# Antibody variants against an ssDNA binding protein

The target was an ssDNA binding protein, or possibly one domain of it: MNEFVQFIPVATYGDEFSLVTGPHGPRTYATLPMALLWRKRHGRETAWRILKLTLRANEEPRVEWVA

The starting antibody Fv, with heavy chain (HC) and light chain (LC) each numbered sequentially: VH: EVQLVQSGAEVKKPGDSLKISCKGSGYTFTNSGIGWVRQKPGKGLEWMGIIYTRDNDIRYSPSSLGQVSISVDKSISTAYLQWSSLKASDTAMYYCARAGDENDDKPGPKPFDYWGQGTLVTVSS VL: QSVLTQPPSVSAAPGQKVTISCSGSNSKSKRPLISWYQQLPETAPKLLIYENNKRASGIPDRFSGSKSGTSATLGITGLQTGDEADYYCGTEDSFKDQHVFGTGTKVTVL

Backbone model:
Amino acid sequence: MNEFVQFIPVATYGDEFSLVTGPHGPRTYATLPMALLWRKRHGRETAWRILKLTLRANEEPRVEWVA
Amino acid sequence: EVQLVQSGAEVKKPGDSLKISCKGSGYTFTNSGIGWVRQKPGKGLEWMGIIYTRDNDIRYSPSSLGQVSISVDKSISTAYLQWSSLKASDTAMYYCARAGDENDDKPGPKPFDYWGQGTLVTVSS
Amino acid sequence: QSVLTQPPSVSAAPGQKVTISCSGSNSKSKRPLISWYQQLPETAPKLLIYENNKRASGIPDRFSGSKSGTSATLGITGLQTGDEADYYCGTEDSFKDQHVFGTGTKVTVL
Repeated sequence: MNEFVQFIPVATYGDEFSLVTGPHGPRTYATLPMALLWRKRHGRETAWRILKLTLRANEEPRVEWVA
Repeated sequence: EVQLVQSGAEVKKPGDSLKISCKGSGYTFTNSGIGWVRQKPGKGLEWMGIIYTRDNDIRYSPSSLGQVSISVDKSISTAYLQWSSLKASDTAMYYCARAGDENDDKPGPKPFDYWGQGTLVTVSS
Repeated sequence: QSVLTQPPSVSAAPGQKVTISCSGSNSKSKRPLISWYQQLPETAPKLLIYENNKRASGIPDRFSGSKSGTSATLGITGLQTGDEADYYCGTEDSFKDQHVFGTGTKVTVL
């Protein structure tokens, strides 16, 4: 059974949430270390968290904060 | 001493392909990004994109996406900017620039701290 | 879509001070890190200031940077004929996945 896992940087500032919305679409990463490297490079001035999205066929999507 | 040395000036015709290079020395090449910046005649600086050489993470500006290719050959510490089909509007000075040393413990965006000398590309019929 | 607007030109006599503003349009980035670059005639740009107010290696202290909100300022005191150049601010907009340069300011020494 295949699962689809993505790690998504999310800016969290007060009650607001934002994704990176560049010309490539929202940034997502296949592994946590890749998402953390992005945060190290770009995230100093904003509180970026990492959301893990897991999808499996015939199951509800799962999301959790992992960093 | 950090240096970025670019390939020489090019005179081309519309439709020609072209690959220009930027060789880094004096630092650990995989610890930095390499950005590409163009300057059309009489105009300001325009960011085209960046490659982070450790993991080949590439980002393009909206105007560059689908128009050029950025790549790197880590074995020779060289970044590339490449066109498959040049247009007259591609006439510009092209700079490469290092996006700071990402091995320091300080998170956050790095400035373009060292620049190549530029490669003048002239595209005329 | 972010734009960093600078005055097209500023001028002063030798020994005087000039300031160059750099103003951003609306962006989700609330605390951008601004850099400043000097481009002498027919040369590559050179980093002057990074992280809003820190001087790059070898840059004399007559160059200074400051920032208030989304507006940044480069100051040049003791103006010299060798300071005649184009000056650009720059920042990364992580929300738009882009780096942005300002529109540029020509400094003329009278």

All structures and effects on binding described here came from prediction, not from laboratory measurement.

## The contacts with target Arg41 and Arg27

The first variant had aspartate in place of HC Tyr52, tyrosine in place of LC Lys96 and glutamine in place of LC Asp97. If tested, it should come out far behind the parent sequence, meaning the best design so far. HC Tyr52 had rested against target Arg41 and His42, and LC Asp97 had formed a salt bridge with target Arg27, which neutral glutamine cannot do. No reliable complex emerged, leaving the individual effects unresolved.

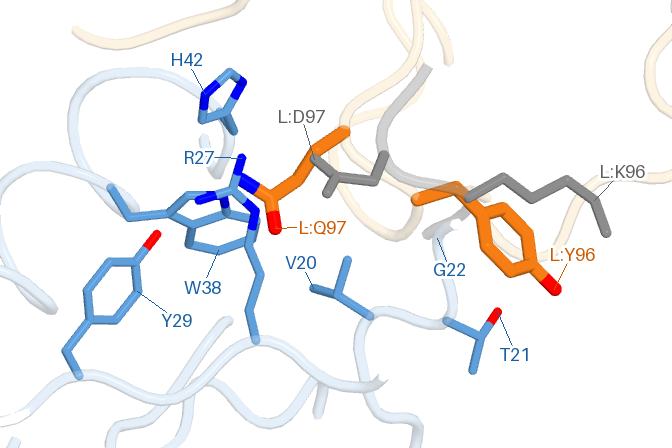
LC Gln97 and Tyr96 overlaid on the parent pose near target Thr21 and Arg27, with old side chains gray, new ones orange and target residues blue. These views use one predicted model apiece and draw its polar contacts as dashes; the text counts only contacts that most of the models share.

Tyrosine in place of HC Glu102, threonine in place of HC Asp104, asparagine in place of LC Lys28 and methionine in place of LC Asp97 were together predicted to be strongly affinity-reducing. The model could not place this antibody with confidence. The substitutions removed the acids paired with target Arg41 and Arg27, a plausible cost against such a basic surface.

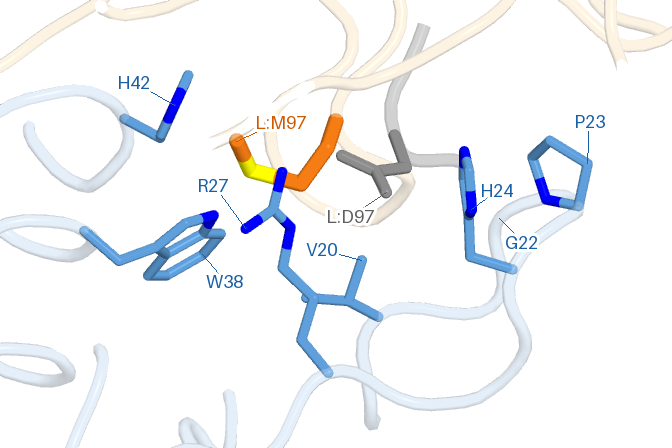
LC Met97 overlaid on the parent pose near target Val20 and Arg27.

With aspartate in place of HC Glu102 and isoleucine in place of LC Phe95, predicted binding was stronger than the parent's. The shorter acid kept the salt bridge to target Arg41 and the backbone hydrogen bond to target Lys40. Isoleucine preserved the backbone bonds to target Thr21 and the contacts with Ala11 and Trp48, while exchanging Ser18 and Thr46 for Tyr13. A compact hydrophobe may have suited that patch, though either substitution could explain the gain. Both were carried forward.

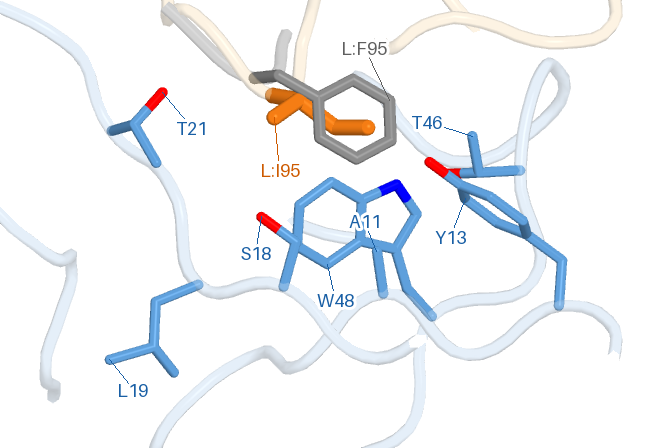
Isoleucine in place of LC Phe95, with target Ala11, Tyr13, Thr21 and Trp48.

Aspartate in place of HC Tyr52, this time alone, should fall far behind the parent sequence if tested. No dependable pose remained. Although an acid might seem a natural partner for target Arg41, the ring had offered a broad face to both that arginine and His42, and charge apparently could not substitute for it.

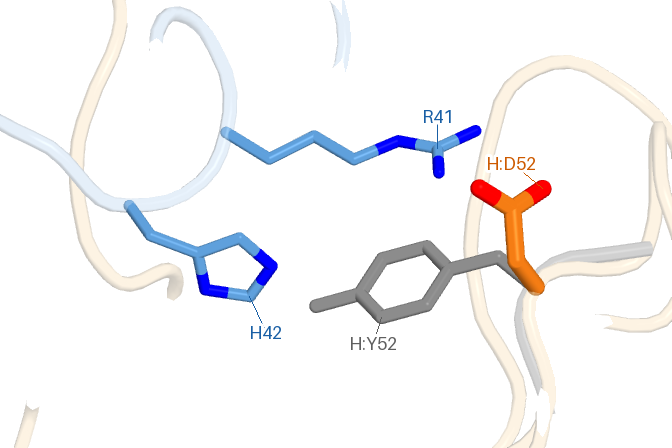
HC Asp52 overlaid on the parent pose beside target Arg41 and His42.

## The CDR3 loops

Tyrosine in place of LC Ser94, with valine in place of LC Ile95, was classed by the prediction as sharply affinity-reducing. The serine had hydrogen-bonded to target Glu45, and the isoleucine had lain against target Ala11, Tyr13 and Trp48. The binding mode became uncertain, perhaps because tyrosine crowded a small site or valine underfilled its own.

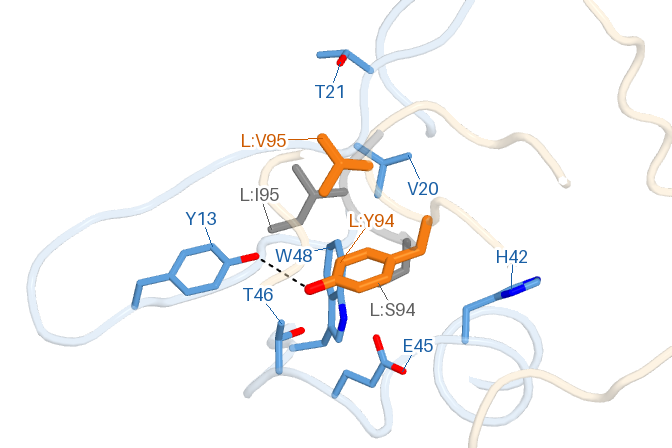
LC Tyr94 and Val95, with target Thr21, His42, Glu45 and Trp48.

Aspartate in place of HC Pro107 and phenylalanine in place of LC Ile95 gave much weaker predicted binding than the parent, with no credible pose. Phenylalanine had been accommodated in the starting design, so suspicion fell more on losing the proline, which had touched target Lys40 and probably stiffened its loop.

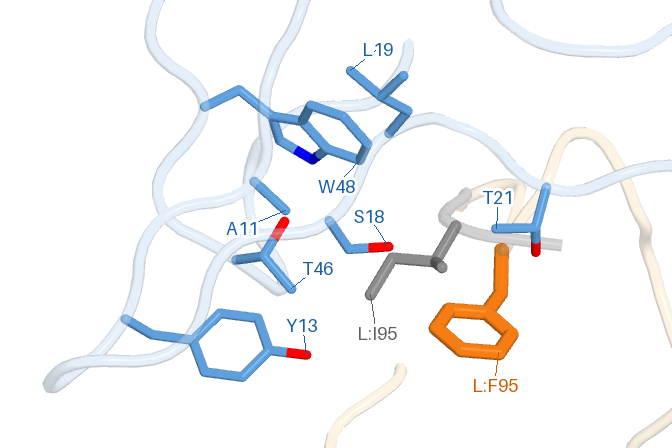
LC Phe95 overlaid on the parent pose near target Ala11, Thr46 and Trp48.

Glutamine in place of HC Ala99 would be expected to finish ahead of the parent sequence. Neither residue made steady contact with the target, so the effect was presumably indirect, perhaps through the seating of the loops. HC Arg59 gained a hydrogen bond and packing with target His42, and HC Asp57 formed a salt bridge with target Arg41, while HC Pro107 left target Lys40. The glutamine was kept.

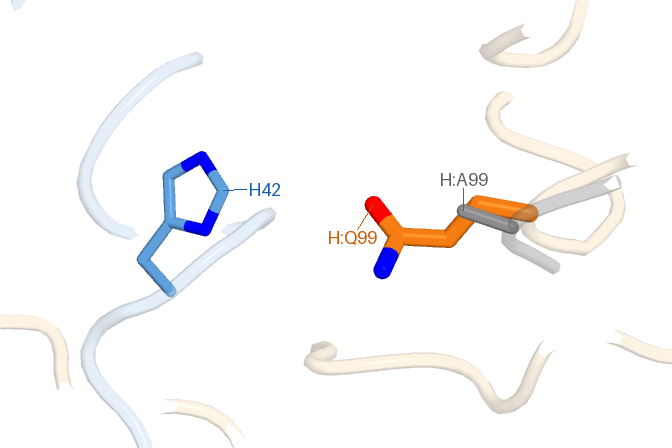
Glutamine in place of HC Ala99, with target His42.

Tyrosines in place of both LC Glu92 and LC Asp97 were computed to reduce affinity severely. These acids had supplied a hydrogen bond to target His42 and the salt bridge to target Arg27. The model found no convincing arrangement for the variant, whose bulky neutral rings may have fitted poorly between those polar partners.

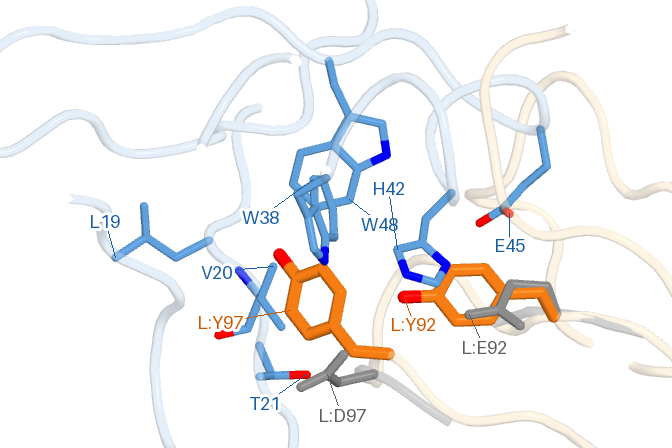
LC Tyr92 and Tyr97 overlaid on the parent pose near target Val20, Trp38 and His42.

The next variant combined glutamine in place of HC Pro107, alanine in place of HC Gly108, serine in place of HC Pro109 and tyrosine in place of LC Ser94. Against the parent, its modelled binding was far weaker, and its pose was unresolved. The Pro-Gly-Pro stretch had probably shaped the backbone for bonding to target Lys40. LC Ser94 by now nestled among target Trp38, His42 and Trp48, likely leaving little room for a ring.

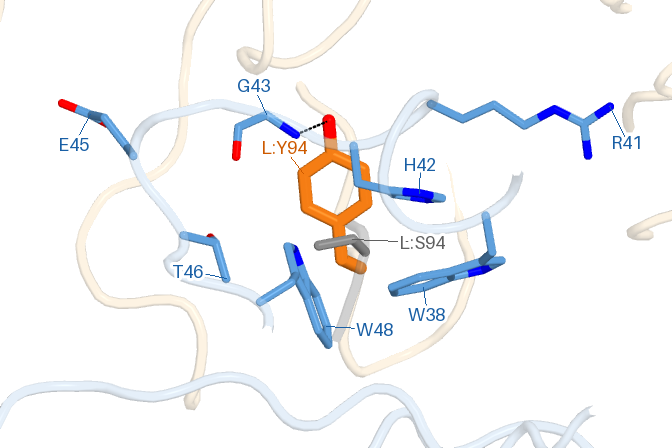
Tyrosine in place of LC Ser94, with target Trp38, His42, Glu45 and Trp48.

## LC CDR1 and the polar contacts

Arginine in place of LC Lys30 and leucine in place of LC Lys96 should test about level with the parent sequence. Arginine kept the contact with target Tyr13, although LC positions 29 and 30 lost hydrogen bonds to the target Glu45 backbone. Leucine, like lysine, only grazed target Thr21 to Pro23. The pair was not adopted.

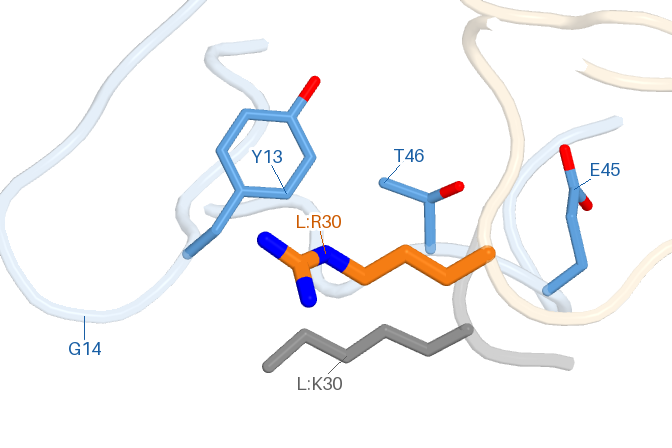
Arginine in place of LC Lys30, with target Tyr13 and Glu45.

Glycine in place of HC Asp57, lysine in place of HC Asp102 and isoleucine in place of LC Lys30 made a variant predicted to be strongly affinity-reducing. Both aspartates had paired with target Arg41, and HC Asp57 with target Arg27 too. Removing one charge and reversing the other probably turned attraction into repulsion, though no trustworthy structure showed this.

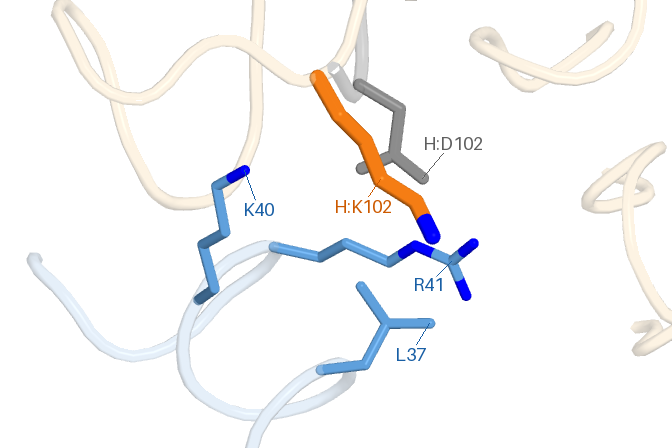
HC Lys102 overlaid on the parent pose near target Lys40 and Arg41.

Arginine in place of LC Lys30, phenylalanine in place of LC Ile34, isoleucine in place of LC Glu92 and phenylalanine in place of LC Ile95 left predicted binding much weaker than the parent's. Here a pose survived, and LC Phe95 resumed its original contacts. Nonpolar LC Ile92 could not hydrogen-bond to target His42, and HC Arg59 also let go of that histidine. HC Asp104 lost its bond to target Lys40. These losses may explain the decline, but no substitution was isolated.

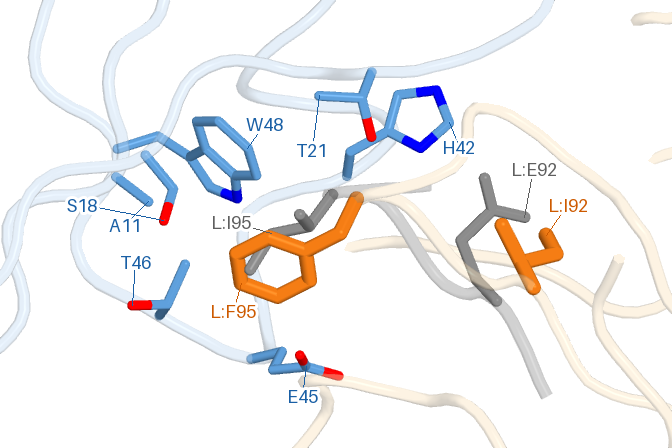
LC Ile92 and Phe95, with target Ala11, His42 and Trp48.

A variant with arginine in place of HC Tyr52, valine in place of LC Glu51 and glutamate in place of LC Asp97 should trail the parent sequence badly if tested. It could not be positioned reliably. Glutamate conserved the charge facing target Arg27, but valine removed a salt bridge to target Arg44, and arginine put positive charge where the ring had met target Arg41.

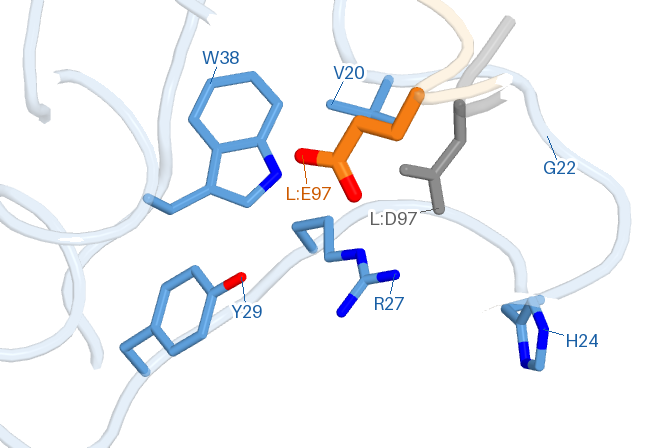
LC Glu97 overlaid on the parent pose near target Val20 and Arg27.

Lysine in place of HC Arg59 was classed as affinity-reducing in the model. It retained the contacts with target His42 and no longer sat close to the like charge of target Arg27. However, HC Tyr60 lost its backbone bond to target His24, and HC Pro62 came away from target Pro23. Despite new contacts elsewhere, this suggested that arginine helped seat the neighbouring framework.

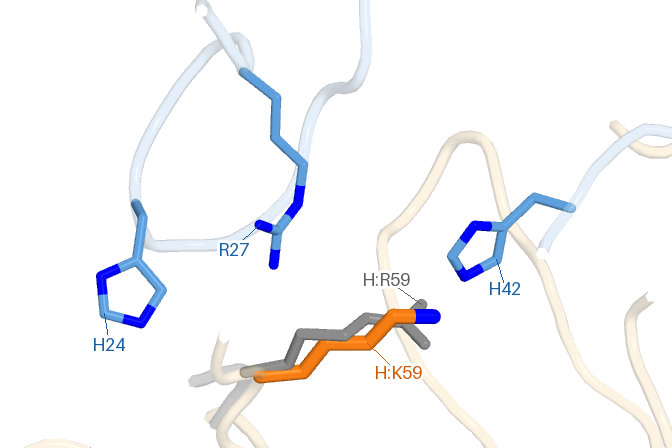
Lysine in place of HC Arg59, with target His24, Arg27 and His42.

## The loops around target Tyr13, Glu45 and Arg41

With tyrosine in place of HC Gly108, proline in place of LC Arg31, glutamate in place of LC Leu33 and phenylalanine in place of LC Ser94, computed binding was far weaker than the parent's. No well-defined complex formed. HC Gly108 and LC Arg31 had made backbone bonds to target Lys40 and Glu45, respectively, which a bulky residue or a proline could disturb. Phenylalanine also lacked the serine's hydrogen-bonding hydroxyl.

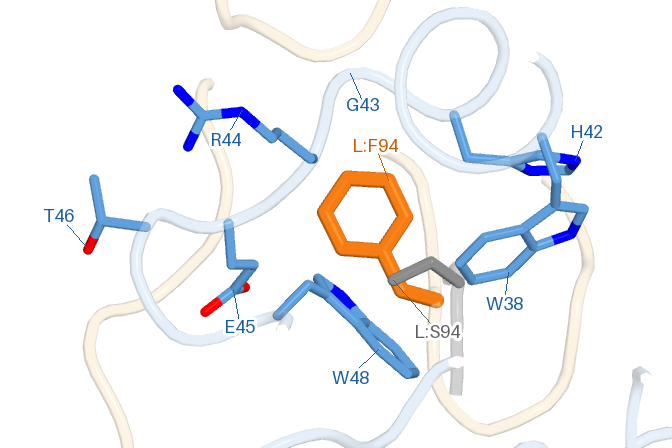
Phenylalanine in place of LC Ser94, with target Trp38, His42, Glu45 and Trp48.

Arginine in place of LC Lys30 and leucine in place of LC Lys96 returned with asparagine in place of LC His99, a combination expected to come out ahead of the parent sequence. Since the pair alone had been neutral, the asparagine appeared to make the difference, at least in their company. It had no steady target contact, so the reason was unclear. HC Arg59 shifted from target His42 to His24, and LC Glu92 settled against target His42. All three substitutions were retained.

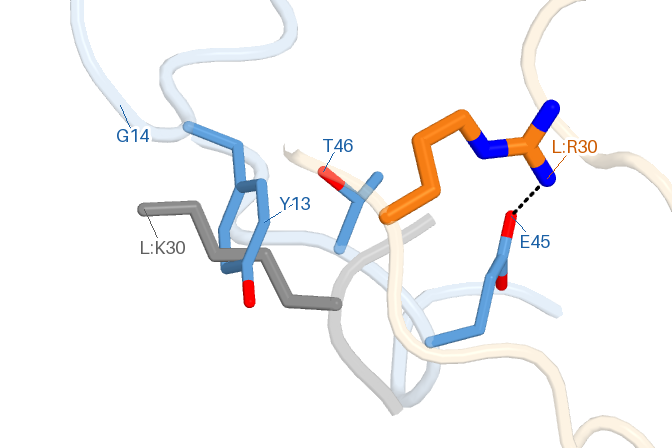
Arginine in place of LC Lys30, with target Tyr13, Glu45 and Thr46.

Proline in place of HC Thr53, leucine in place of LC Ser29, phenylalanine in place of LC Ile34 and arginine in place of LC Glu92 were jointly predicted to enhance affinity. The serine had only brushed target Tyr13, whereas leucine spread across target Ala11, Thr12, Tyr13 and Glu16. LC Arg92 kept the hydrogen bond to target His42 despite lying near the positive target Arg27. The other two made no lasting target contact. Leucine's added packing was a plausible but unisolated cause, and the whole set went forward.

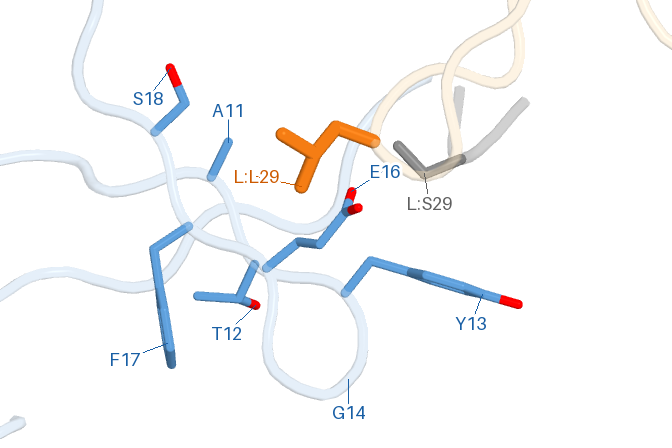
Leucine in place of LC Ser29, with target Ala11, Thr12, Tyr13 and Glu16.

Threonine in place of HC Arg54, methionine in place of HC Asp55 and leucine in place of LC Asp97 gave far weaker predicted binding than the parent, and no secure pose. Threonine removed a positive charge near target Arg41, but any relief was probably outweighed by losing the aspartates' salt bridges to target Arg41 and Arg27.

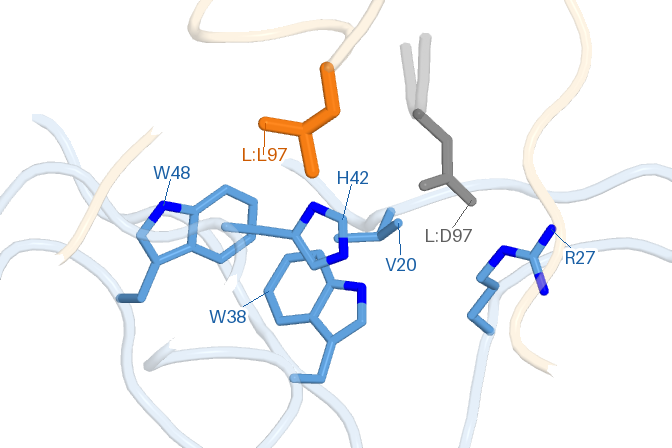
LC Leu97 overlaid on the parent pose near target Val20 and Arg27.

## The whole interface

The best design was the variant that introduced LC Leu29. It carried HC Pro53, Gln99 and Asp102, and LC Leu29, Arg30, Phe34, Arg92, Ile95, Leu96 and Asn99. It had a confidently modelled interface and was predicted to bind far better than the starting antibody.

Its sequence: VH: EVQLVQSGAEVKKPGDSLKISCKGSGYTFTNSGIGWVRQKPGKGLEWMGIIYPRDNDIRYSPSSLGQVSISVDKSISTAYLQWSSLKASDTAMYYCARQGDDNDDKPGPKPFDYWGQGTLVTVSS VL: QSVLTQPPSVSAAPGQKVTISCSGSNSKLRRPLFSWYQQLPETAPKLLIYENNKRASGIPDRFSGSKSGTSATLGITGLQTGDEADYYCGTRDSILDQNVFGTGTKVTVL

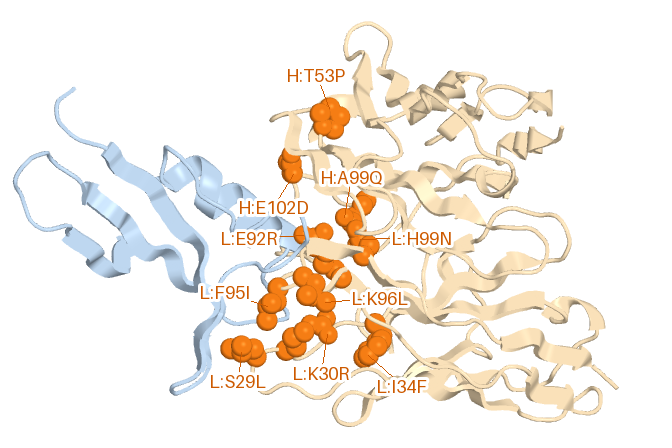
The final complex, with the target pale blue, the antibody pale orange and side chains that differ from the start as orange spheres.

The predictions favored acids facing the target's arginines: HC Asp55, Asp57 and Asp102 at Arg41, HC Asp57 and LC Asp97 at Arg27, and LC Glu51 at Arg44. They also favored an aromatic ring at HC 52 against target Arg41 and His42, and arginine over lysine at HC 59. LC 92 seemed to need a hydrogen-bonding partner for target His42, of either charge. Aliphatic side chains at LC 29 and 95 suited the target surface formed by Ala11, Tyr13 and Trp48, and positions without direct contact, HC 99 and LC 99, did better with amides.

The predictions argued against removing those acids, putting a ring in the snug site of LC Ser94, or rewriting HC Pro107 to Pro109. Those warnings came from combined substitutions, so the evidence was firmest for the positions changed alone: keeping HC Tyr52 and Arg59, and adopting HC Gln99.